Designing a minibinder against the probable Fe(2+)-trafficking protein

The target is the probable Fe(2+)-trafficking protein.

Target sequence: MARLVNCIKLGREAEGLDFPPYPGALGKRIWEEVSKQAWADWMKQQTMLVNENRLNLADARARQYLARQMEKHFFGDGADAVQGYVPPTPPGA

Starting binder sequence: SIFKELLRIVVKSGSEEAYFEFAELENAKELIETGMLDGDQYRLHKAYFDMLMKKLIKFAKEHQ

A model of the two together, with the target as the first chain:
Amino acid sequence: MARLVNCIKLGREAEGLDFPPYPGALGKRIWEEVSKQAWADWMKQQTMLVNENRLNLADARARQYLARQMEKHFFGDGADAVQGYVPPTPPGA
Amino acid sequence: SIFKELLRIVVKSGSEEAYFEFAELENAKELIETGMLDGDQYRLHKAYFDMLMKKLIKFAKEHQ
């Protein structure tokens, strides 16, 4: 059964994700603020990044890069996204 | 199916590591299913997907 969120990317209420799609605070924030549609758009962007940068998801550095891009994609227009901020390392990476 | 069942078990277990690995399994699955990876990239991500699948199936067996 779908839950509704006020999607920061769509600018309206829309169906949210069933579970946080990423661990930790970043995943919780996405779960709270990002719709299924906006998440699907990110997944397309992630695929392009993997192809263009020849990323190997088995490599923790590639996963960290994608996590930074994910945070920038959804939340990066704020002051904390200005060039010098490094997001926290995910647990279990 | 198996993905929904794995997710259910992983969430019930409370293991953050398993949750992270499930999220990575879904990412790898989507990448290999796009048909956009060249041969080297496909082989790398298919192997990664297979490894995660095995780990999560083993995890699920231990946590049912």
């Amino acid at each position: 059964m779908a839950r509704l969120v006020n999607c920061i990317k769509l600018g309206r209420e829309a169906e949210g994700l069933d579970f946080p799609p990423y661990p930790g605070a970043l995943g919780k924030r996405i779960w709270e603020e990002v719709s299924k549609q906006a998440w699907a758009d990110w997944m397309k962007q992630q695929t392009m990044l993997v192809n263009e940068n020849r990323l190997n998801l088995a490599d923790a550095r590639a996963r960290q890069y994608l996590a930074r891009q994910m945070e920038k994609h959804f939340f990066g227009d704020g002051a904390d996204a200005v060039q010098g901020y490094v997001p926290p390392t995910p647990p279990g990476a | 199916s198996i993905f929904k069942e794995l997710l259910r078990i992983v969430v019930k277990s409370g293991s953050e590591e398993a949750y992270f690995e499930f999220a990575e399994l879904e990412n790898a699955k989507e990448l290999i299913e796009t048909g956009m990876l060249d041969g080297d990239q496909y082989r790398l991500h298919k192997a990664y997907f297979d490894m995660l699948m095995k780990k999560l199936i083993k995890f699920a067996k231990e946590h049912q």

All structures and outcomes here are computed rather than measured, so every statement about binding is a prediction.

Problem: What does H45F, in the binder's third helix, do to the starting design?

Solution: It scores about level with the start, which remains the best design so far. His45 rests against target Leu57 and hydrogen-bonds to its backbone. Phenylalanine cannot make that bond but touches target Val50 as well as Leu57, so added nonpolar contact may offset the loss.

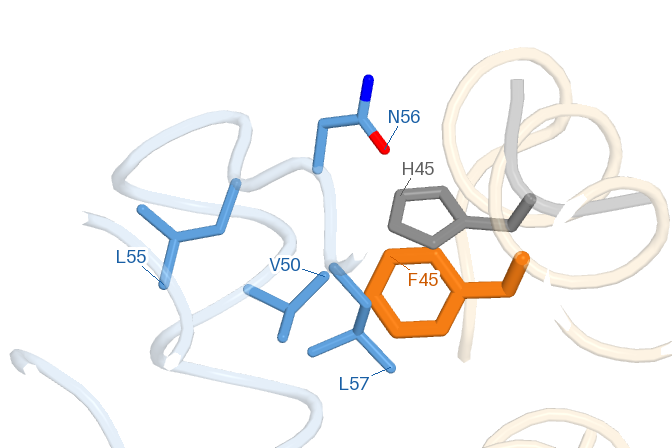
H45F is shown with the old side chain in gray, the new one in orange, and target Val50, Leu55, Asn56 and Leu57 in blue. Dashes in these pictures mark polar contacts in a single prediction; only those that persist from model to model count as bonds in the text.

Problem: How does the binder fare with E16Q in its second helix and D40V in its third?

Solution: This design scores far below the start, and no reliable bound arrangement emerges. Binder Glu16 has no steady target contact and Asp40 only grazes target Arg54. Both substitutions remove a negative charge, but these sparse contacts do not explain so large a drop.

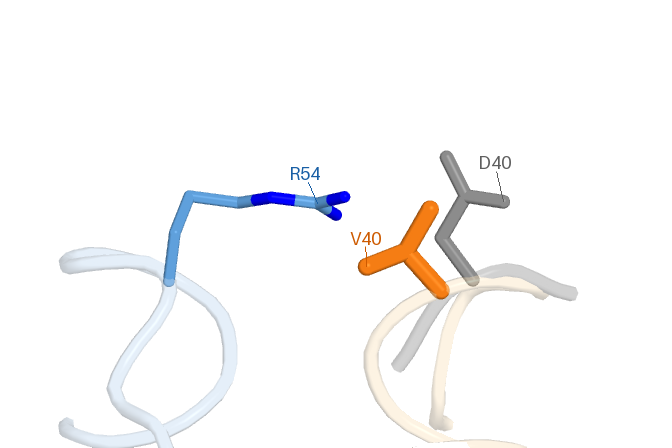
D40V is overlaid on the earlier design's pose beside target Arg54.

Problem: What follows from F20Y and A23S, which each add a hydroxyl to the second helix?

Solution: The design is predicted to bind more tightly, and both substitutions are carried forward. Tyr20 keeps the phenylalanine's contact with target Pro23, adds target Tyr22 and hydrogen-bonds to target Arg63. Ser23 also meets Tyr22, whereas alanine only brushed target Pro21. Either substitution, or both, could supply the gain.

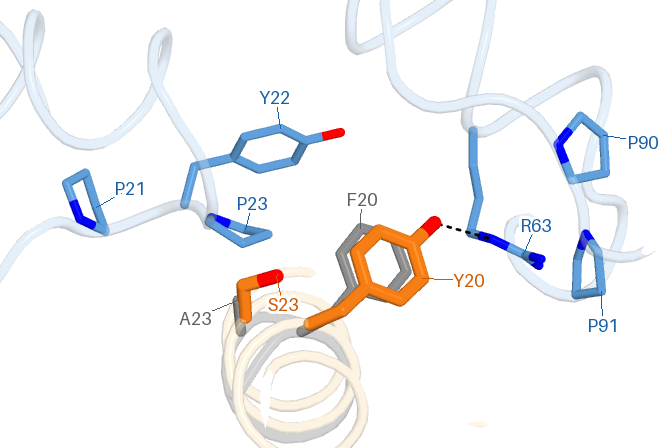
F20Y and A23S appear with target residues including Pro21, Tyr22, Pro23 and Arg63.

Problem: What happens when E24Y and L31Y put two more tyrosines on that helix?

Solution: Predicted binding is far worse than for the best design so far, and the binder's placement becomes uncertain. Glu24 lay against target Arg63, and Leu31 among target Thr47, Val50 and Leu57. An aromatic ring may be too bulky for the leucine's site, though the two effects cannot be separated.

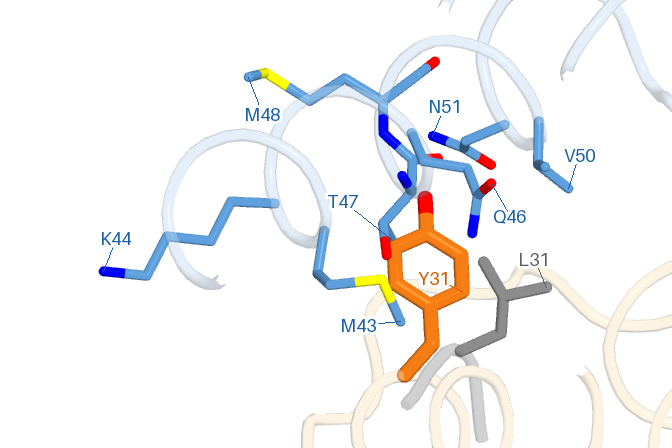
L31Y is laid onto the earlier pose near target Met43, Gln46, Thr47 and Val50.

Problem: Where does a design with L44A and Y48H, both in the third helix, rank?

Solution: It scores far below the best design so far. Ala44 loses the leucine's faint touch on target Asn56, while His48 still meets target Leu57 and Ala58 as tyrosine did. The smaller, more polar ring may cover them less well, but the contacts change too little to settle the cause.

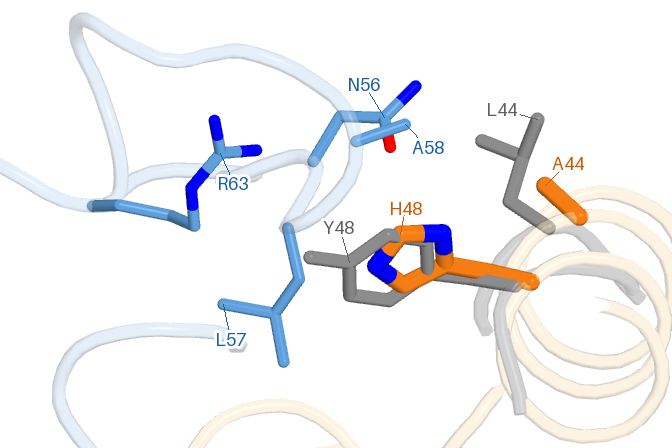
Y48H and L44A are drawn with target Asn56, Leu57, Ala58 and Arg63.

Problem: What is the effect of M36L, in the loop between the binder's second and third helices?

Solution: The design is predicted to bind far more weakly, with no dependable model of the complex. Met36 lies against target Thr47. Leucine is also hydrophobic but is shorter and branched, which suggests that this spot needs methionine's reach or flexibility.

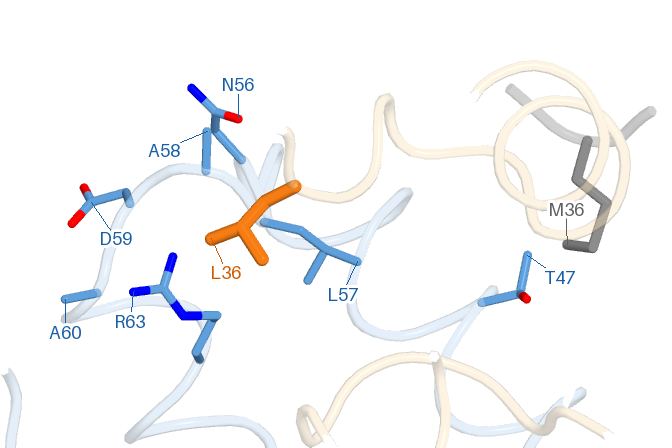
M36L is superimposed on the earlier pose, with target residues including Thr47, Asn56 and Leu57.

Problem: How do N27V in the second helix and D38Y in the following loop work out together?

Solution: They score far below the best design so far and leave the bound position unresolved. Asn27 lightly touched target Met43, Gln46 and Leu57, and Asp38 formed a salt bridge with target Arg54. Valine suits helices poorly and tyrosine is much larger than aspartate, so either could be responsible.

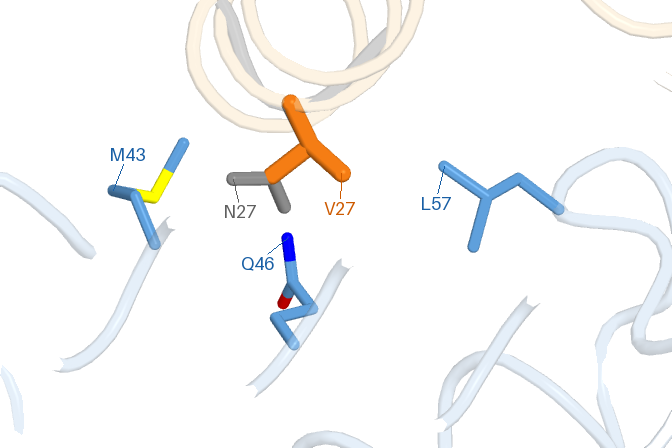
N27V is placed on the earlier pose among target Met43, Gln46 and Leu57.

Problem: What comes of pairing L7S in the first helix with E26D in the second?

Solution: The pair is predicted to bind far worse. Ser7 loses the leucine's contact with target Phe19, and Asp26 loses the glutamate's slight touch on target Met43. New contacts elsewhere, including a salt bridge from binder Asp40 to target Arg54, do not compensate. Uncovering the hydrophobic Phe19 ring is a plausible cause.

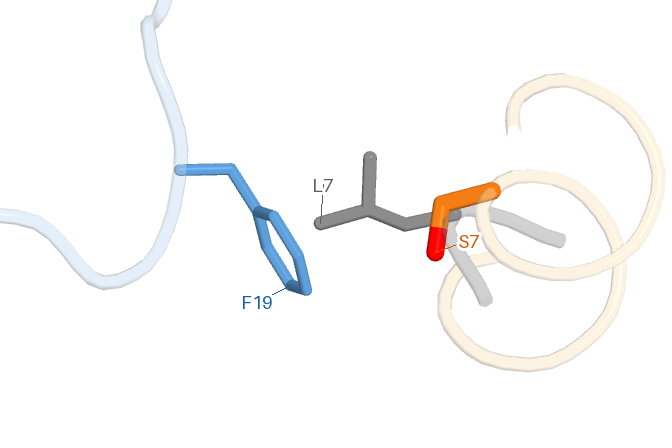
L7S is shown next to target Phe19.

Problem: What if the only substitution is E26M?

Solution: This design is predicted to bind far more tightly and becomes the best design so far. Met26 itself only skims target Phe19, where glutamate skimmed target Met43. Around it, however, binder Phe22 now meets Phe19, binder Glu30 hydrogen-bonds to target Trp39, and binder Leu31 reaches Met43. Replacing a charge with a flexible nonpolar chain may help the whole helix settle against this hydrophobic surface.

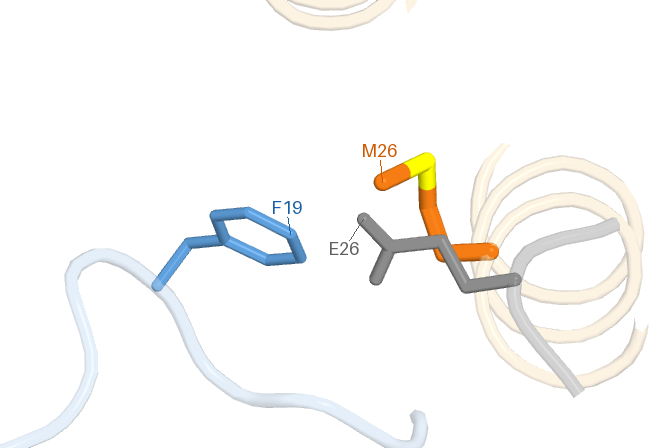
E26M is shown with target Phe19.

Problem: With Met26 in place, what do S23W in the second helix and Y48Q in the third do?

Solution: The result scores far below the best design so far. Trp23 presses on target Pro21 and Pro23, which serine only brushed, but binder Tyr19 and Tyr20 lose their hydrogen bonds to the target. Gln48 keeps target Ala58 while giving up the tyrosine's packing and backbone hydrogen bond at target Leu57. Crowding at one position and lost coverage at the other may both contribute.

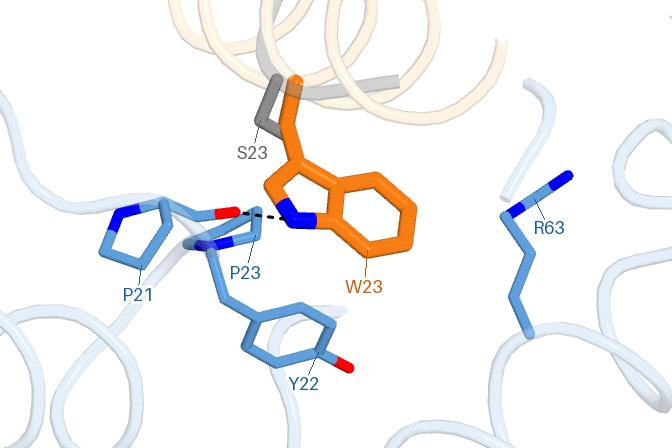
S23W appears beside target Pro21, Tyr22, Pro23 and Arg63.

Problem: How does the binder respond to Y19I in the second helix with D40R in the third?

Solution: It is predicted to bind far more weakly. Tyr19 hydrogen-bonded to the backbone of target Pro20 and leaned on target Pro23, whereas isoleucine makes no lasting contact. Arg40 replaces a salt bridge to target Arg54 with a like charge nearby, and binder Asp38 loses its bridge too. Both substitutions could be costly.

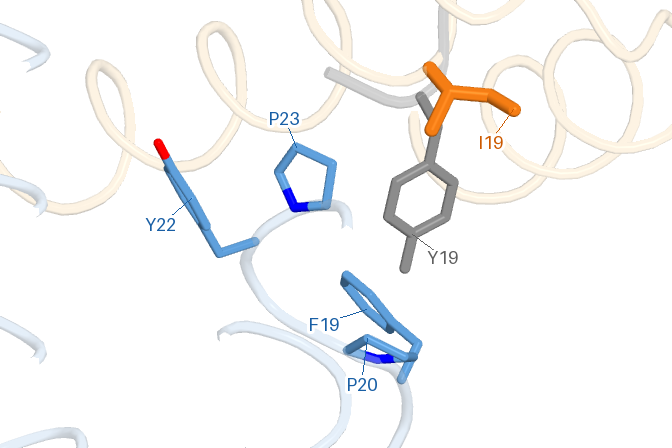
Y19I is drawn with target Phe19, Pro20, Tyr22 and Pro23.

Problem: What is predicted for Y20E and N27Q, both in the second helix?

Solution: The design is predicted to bind far worse. Glu20 retains none of the tyrosine's contacts with target Tyr22, Pro23 and Arg63. The longer Gln27 touches Tyr22 instead of hydrogen-bonding to target Gln46, and binder Tyr19 loses its bond to the target backbone. The missing ring probably matters, although it is not tested alone.

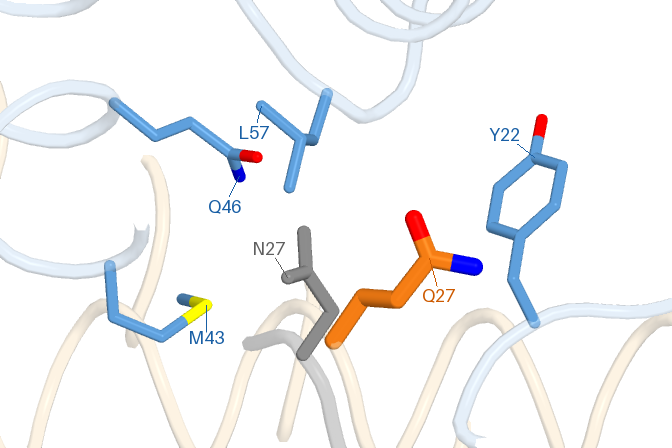
N27Q is shown among target Tyr22, Met43, Gln46 and Leu57.

Problem: What does L44K, a new positive charge on the third helix, bring?

Solution: It scores below the best design so far. Lysine makes fuller contact with target Asn56 than leucine did, and binder Gln41 gains hydrogen bonds to the target backbone. Yet binder Leu37 and Gln41 stop packing against target Val50, and binder Asp38 against target Asn51. The new polar contacts apparently do not repay that loss.

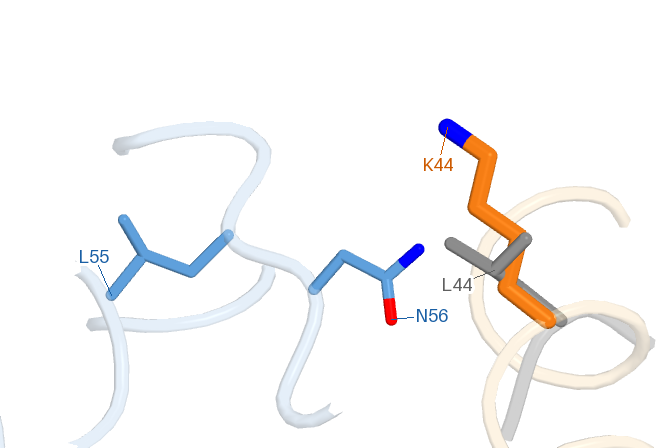
L44K appears with target Leu55 and Asn56.

Problem: How does L44I compare when combined with D38H in the loop?

Solution: Predicted binding is essentially unchanged, and neither substitution is kept. His38 loses the salt bridge to target Arg54 but still touches target Asn51 and bonds to it through the binder backbone. Ile44 sits against target Asn56. The bridge seems dispensable, unless gains such as binder Gln41's new hydrogen bonds mask its loss.

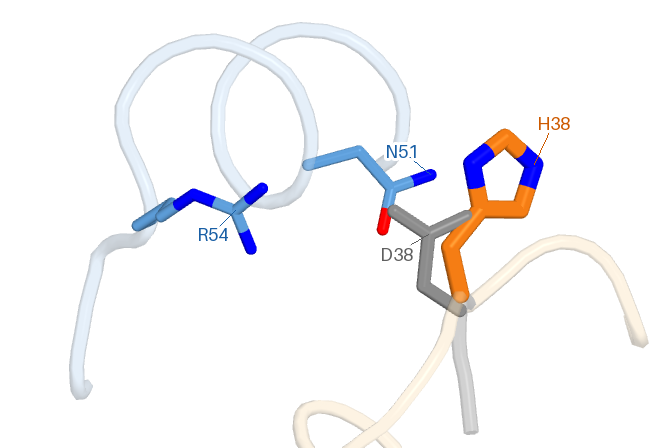
D38H is drawn beside target Asn51 and Arg54.

Problem: What does L31W do on its own in the second helix?

Solution: It scores far below the best design so far, and the binder finds no well-defined place on the target. Leu31 nestles among target Met43, Gln46, Thr47 and Leu57. Tryptophan probably overfills this site, in agreement with the earlier design containing L31Y.

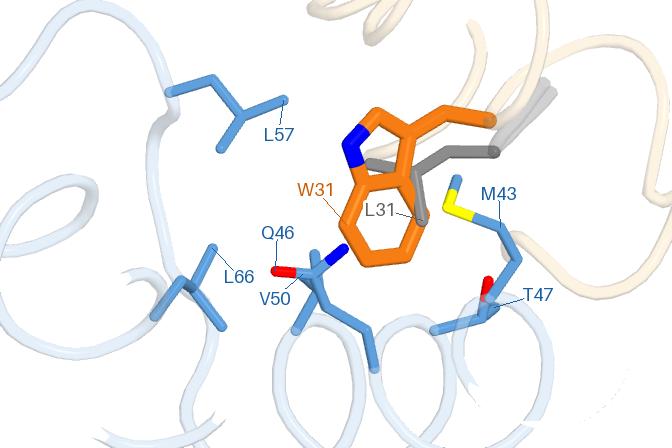
L31W is overlaid on the earlier pose near target Met43, Gln46, Thr47, Val50 and Leu57.

Problem: Where do E24Q in the second helix and H45T in the third leave the design?

Solution: It is predicted to bind better, and both substitutions are carried forward. Gln24 lies against target Arg63 as glutamate did, while Thr45 gives up the histidine's hydrogen bond and most of its contact with target Leu57. Elsewhere, binder Gln41 bonds to the backbone of target Arg54, and binder Tyr48 reaches Arg63 but loses its bond to Leu57. A small repositioning may help, but this mix of gains and losses gives no clear explanation.

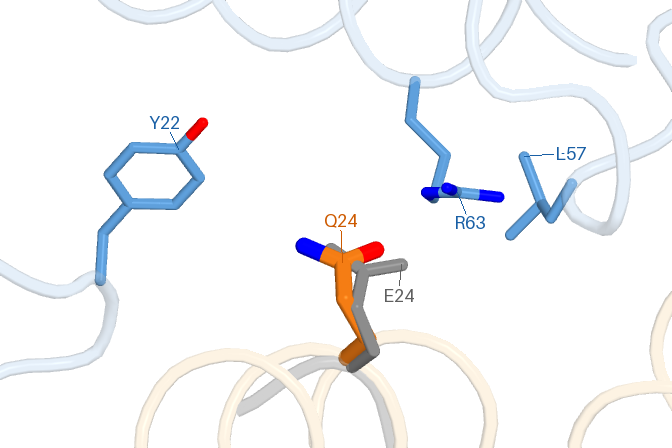
E24Q is shown with target Tyr22, Leu57 and Arg63.

Problem: What happens when this design takes D38S in its loop?

Solution: It scores about the same, so Asp38 stays. Serine preserves the hydrogen bond from the binder backbone to target Asn51 and trades packing against that residue for a side-chain hydrogen bond. The backbone bond, shared by aspartate, histidine and serine, may matter more here than charge.

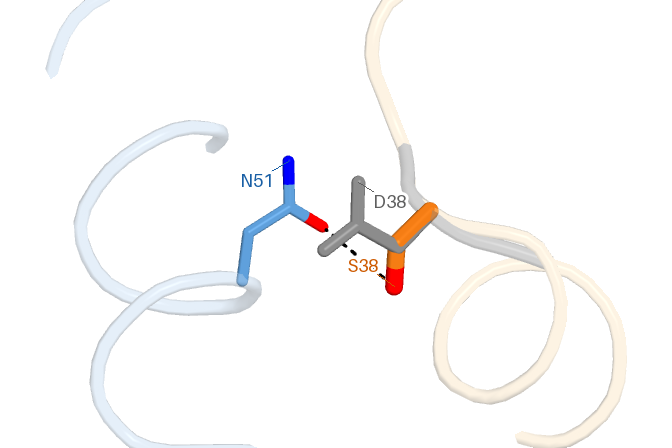
D38S appears next to target Asn51.

Problem: What results from L31I in the second helix with L44N in the third?

Solution: The design is predicted to bind about as well as the best design so far and does not replace it. Ile31 keeps target Gln46 and Thr47 but loses Met43, and Asn44 meets target Asn56 as leucine did. Isoleucine matches leucine in size, which may explain why it is tolerated at position 31.

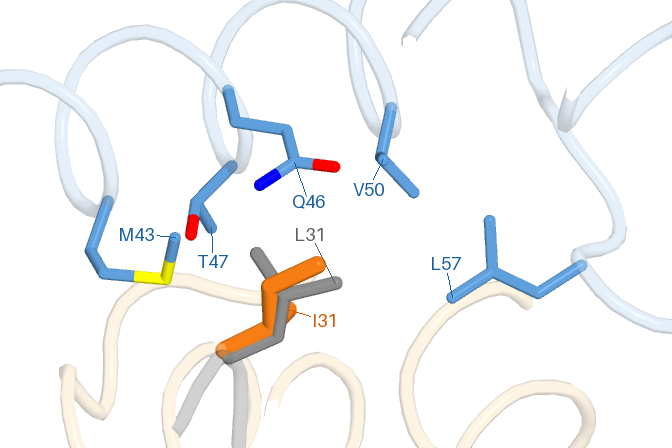
L31I is drawn among target Met43, Gln46, Thr47, Val50 and Leu57.

The best design overall carries F20Y, A23S, E24Q, E26M and H45T. It is predicted to bind far better than the start, and its interface is modelled with confidence.

Its sequence: SIFKELLRIVVKSGSEEAYYEFSQLMNAKELIETGMLDGDQYRLTKAYFDMLMKKLIKFAKEHQ

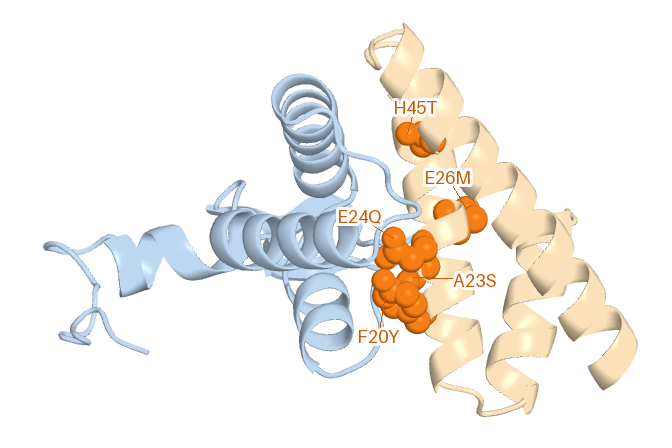
The whole complex shows the target in pale blue and the binder in pale orange, with side chains that differ from the start as orange spheres.

Against this target, the predictions favor nonpolar and aromatic cover for the loop running from Phe19 to Pro23. Binder Leu7, Phe22 and Met26 gather around target Phe19, and methionine in place of glutamate at 26 is the clearest single gain. Tyrosines at binder positions 19 and 20 combine contact with target Pro23 and hydrogen bonds to the target's Pro20 backbone and Arg63.

Along the target helix from Trp39 to Asn51, the favored binder offers hydrogen bonds from Asn27, Glu30 and Thr34, a leucine-sized aliphatic side chain at 31, methionine at 36, and a loop backbone that bonds to target Asn51. Binder Leu37 and Gln41 cover target Val50, and binder Tyr48 covers target Leu57 and Ala58. Support for many of these choices comes only from paired substitutions or modelled contacts.

Binder positions 38, 44 and 45 accept some variety. The predictions argue against large rings at 31, leucine at 36 and lysine at 44 and, less directly, against tryptophan at 23 or giving up Leu7 or the tyrosines at 19, 20 and 48.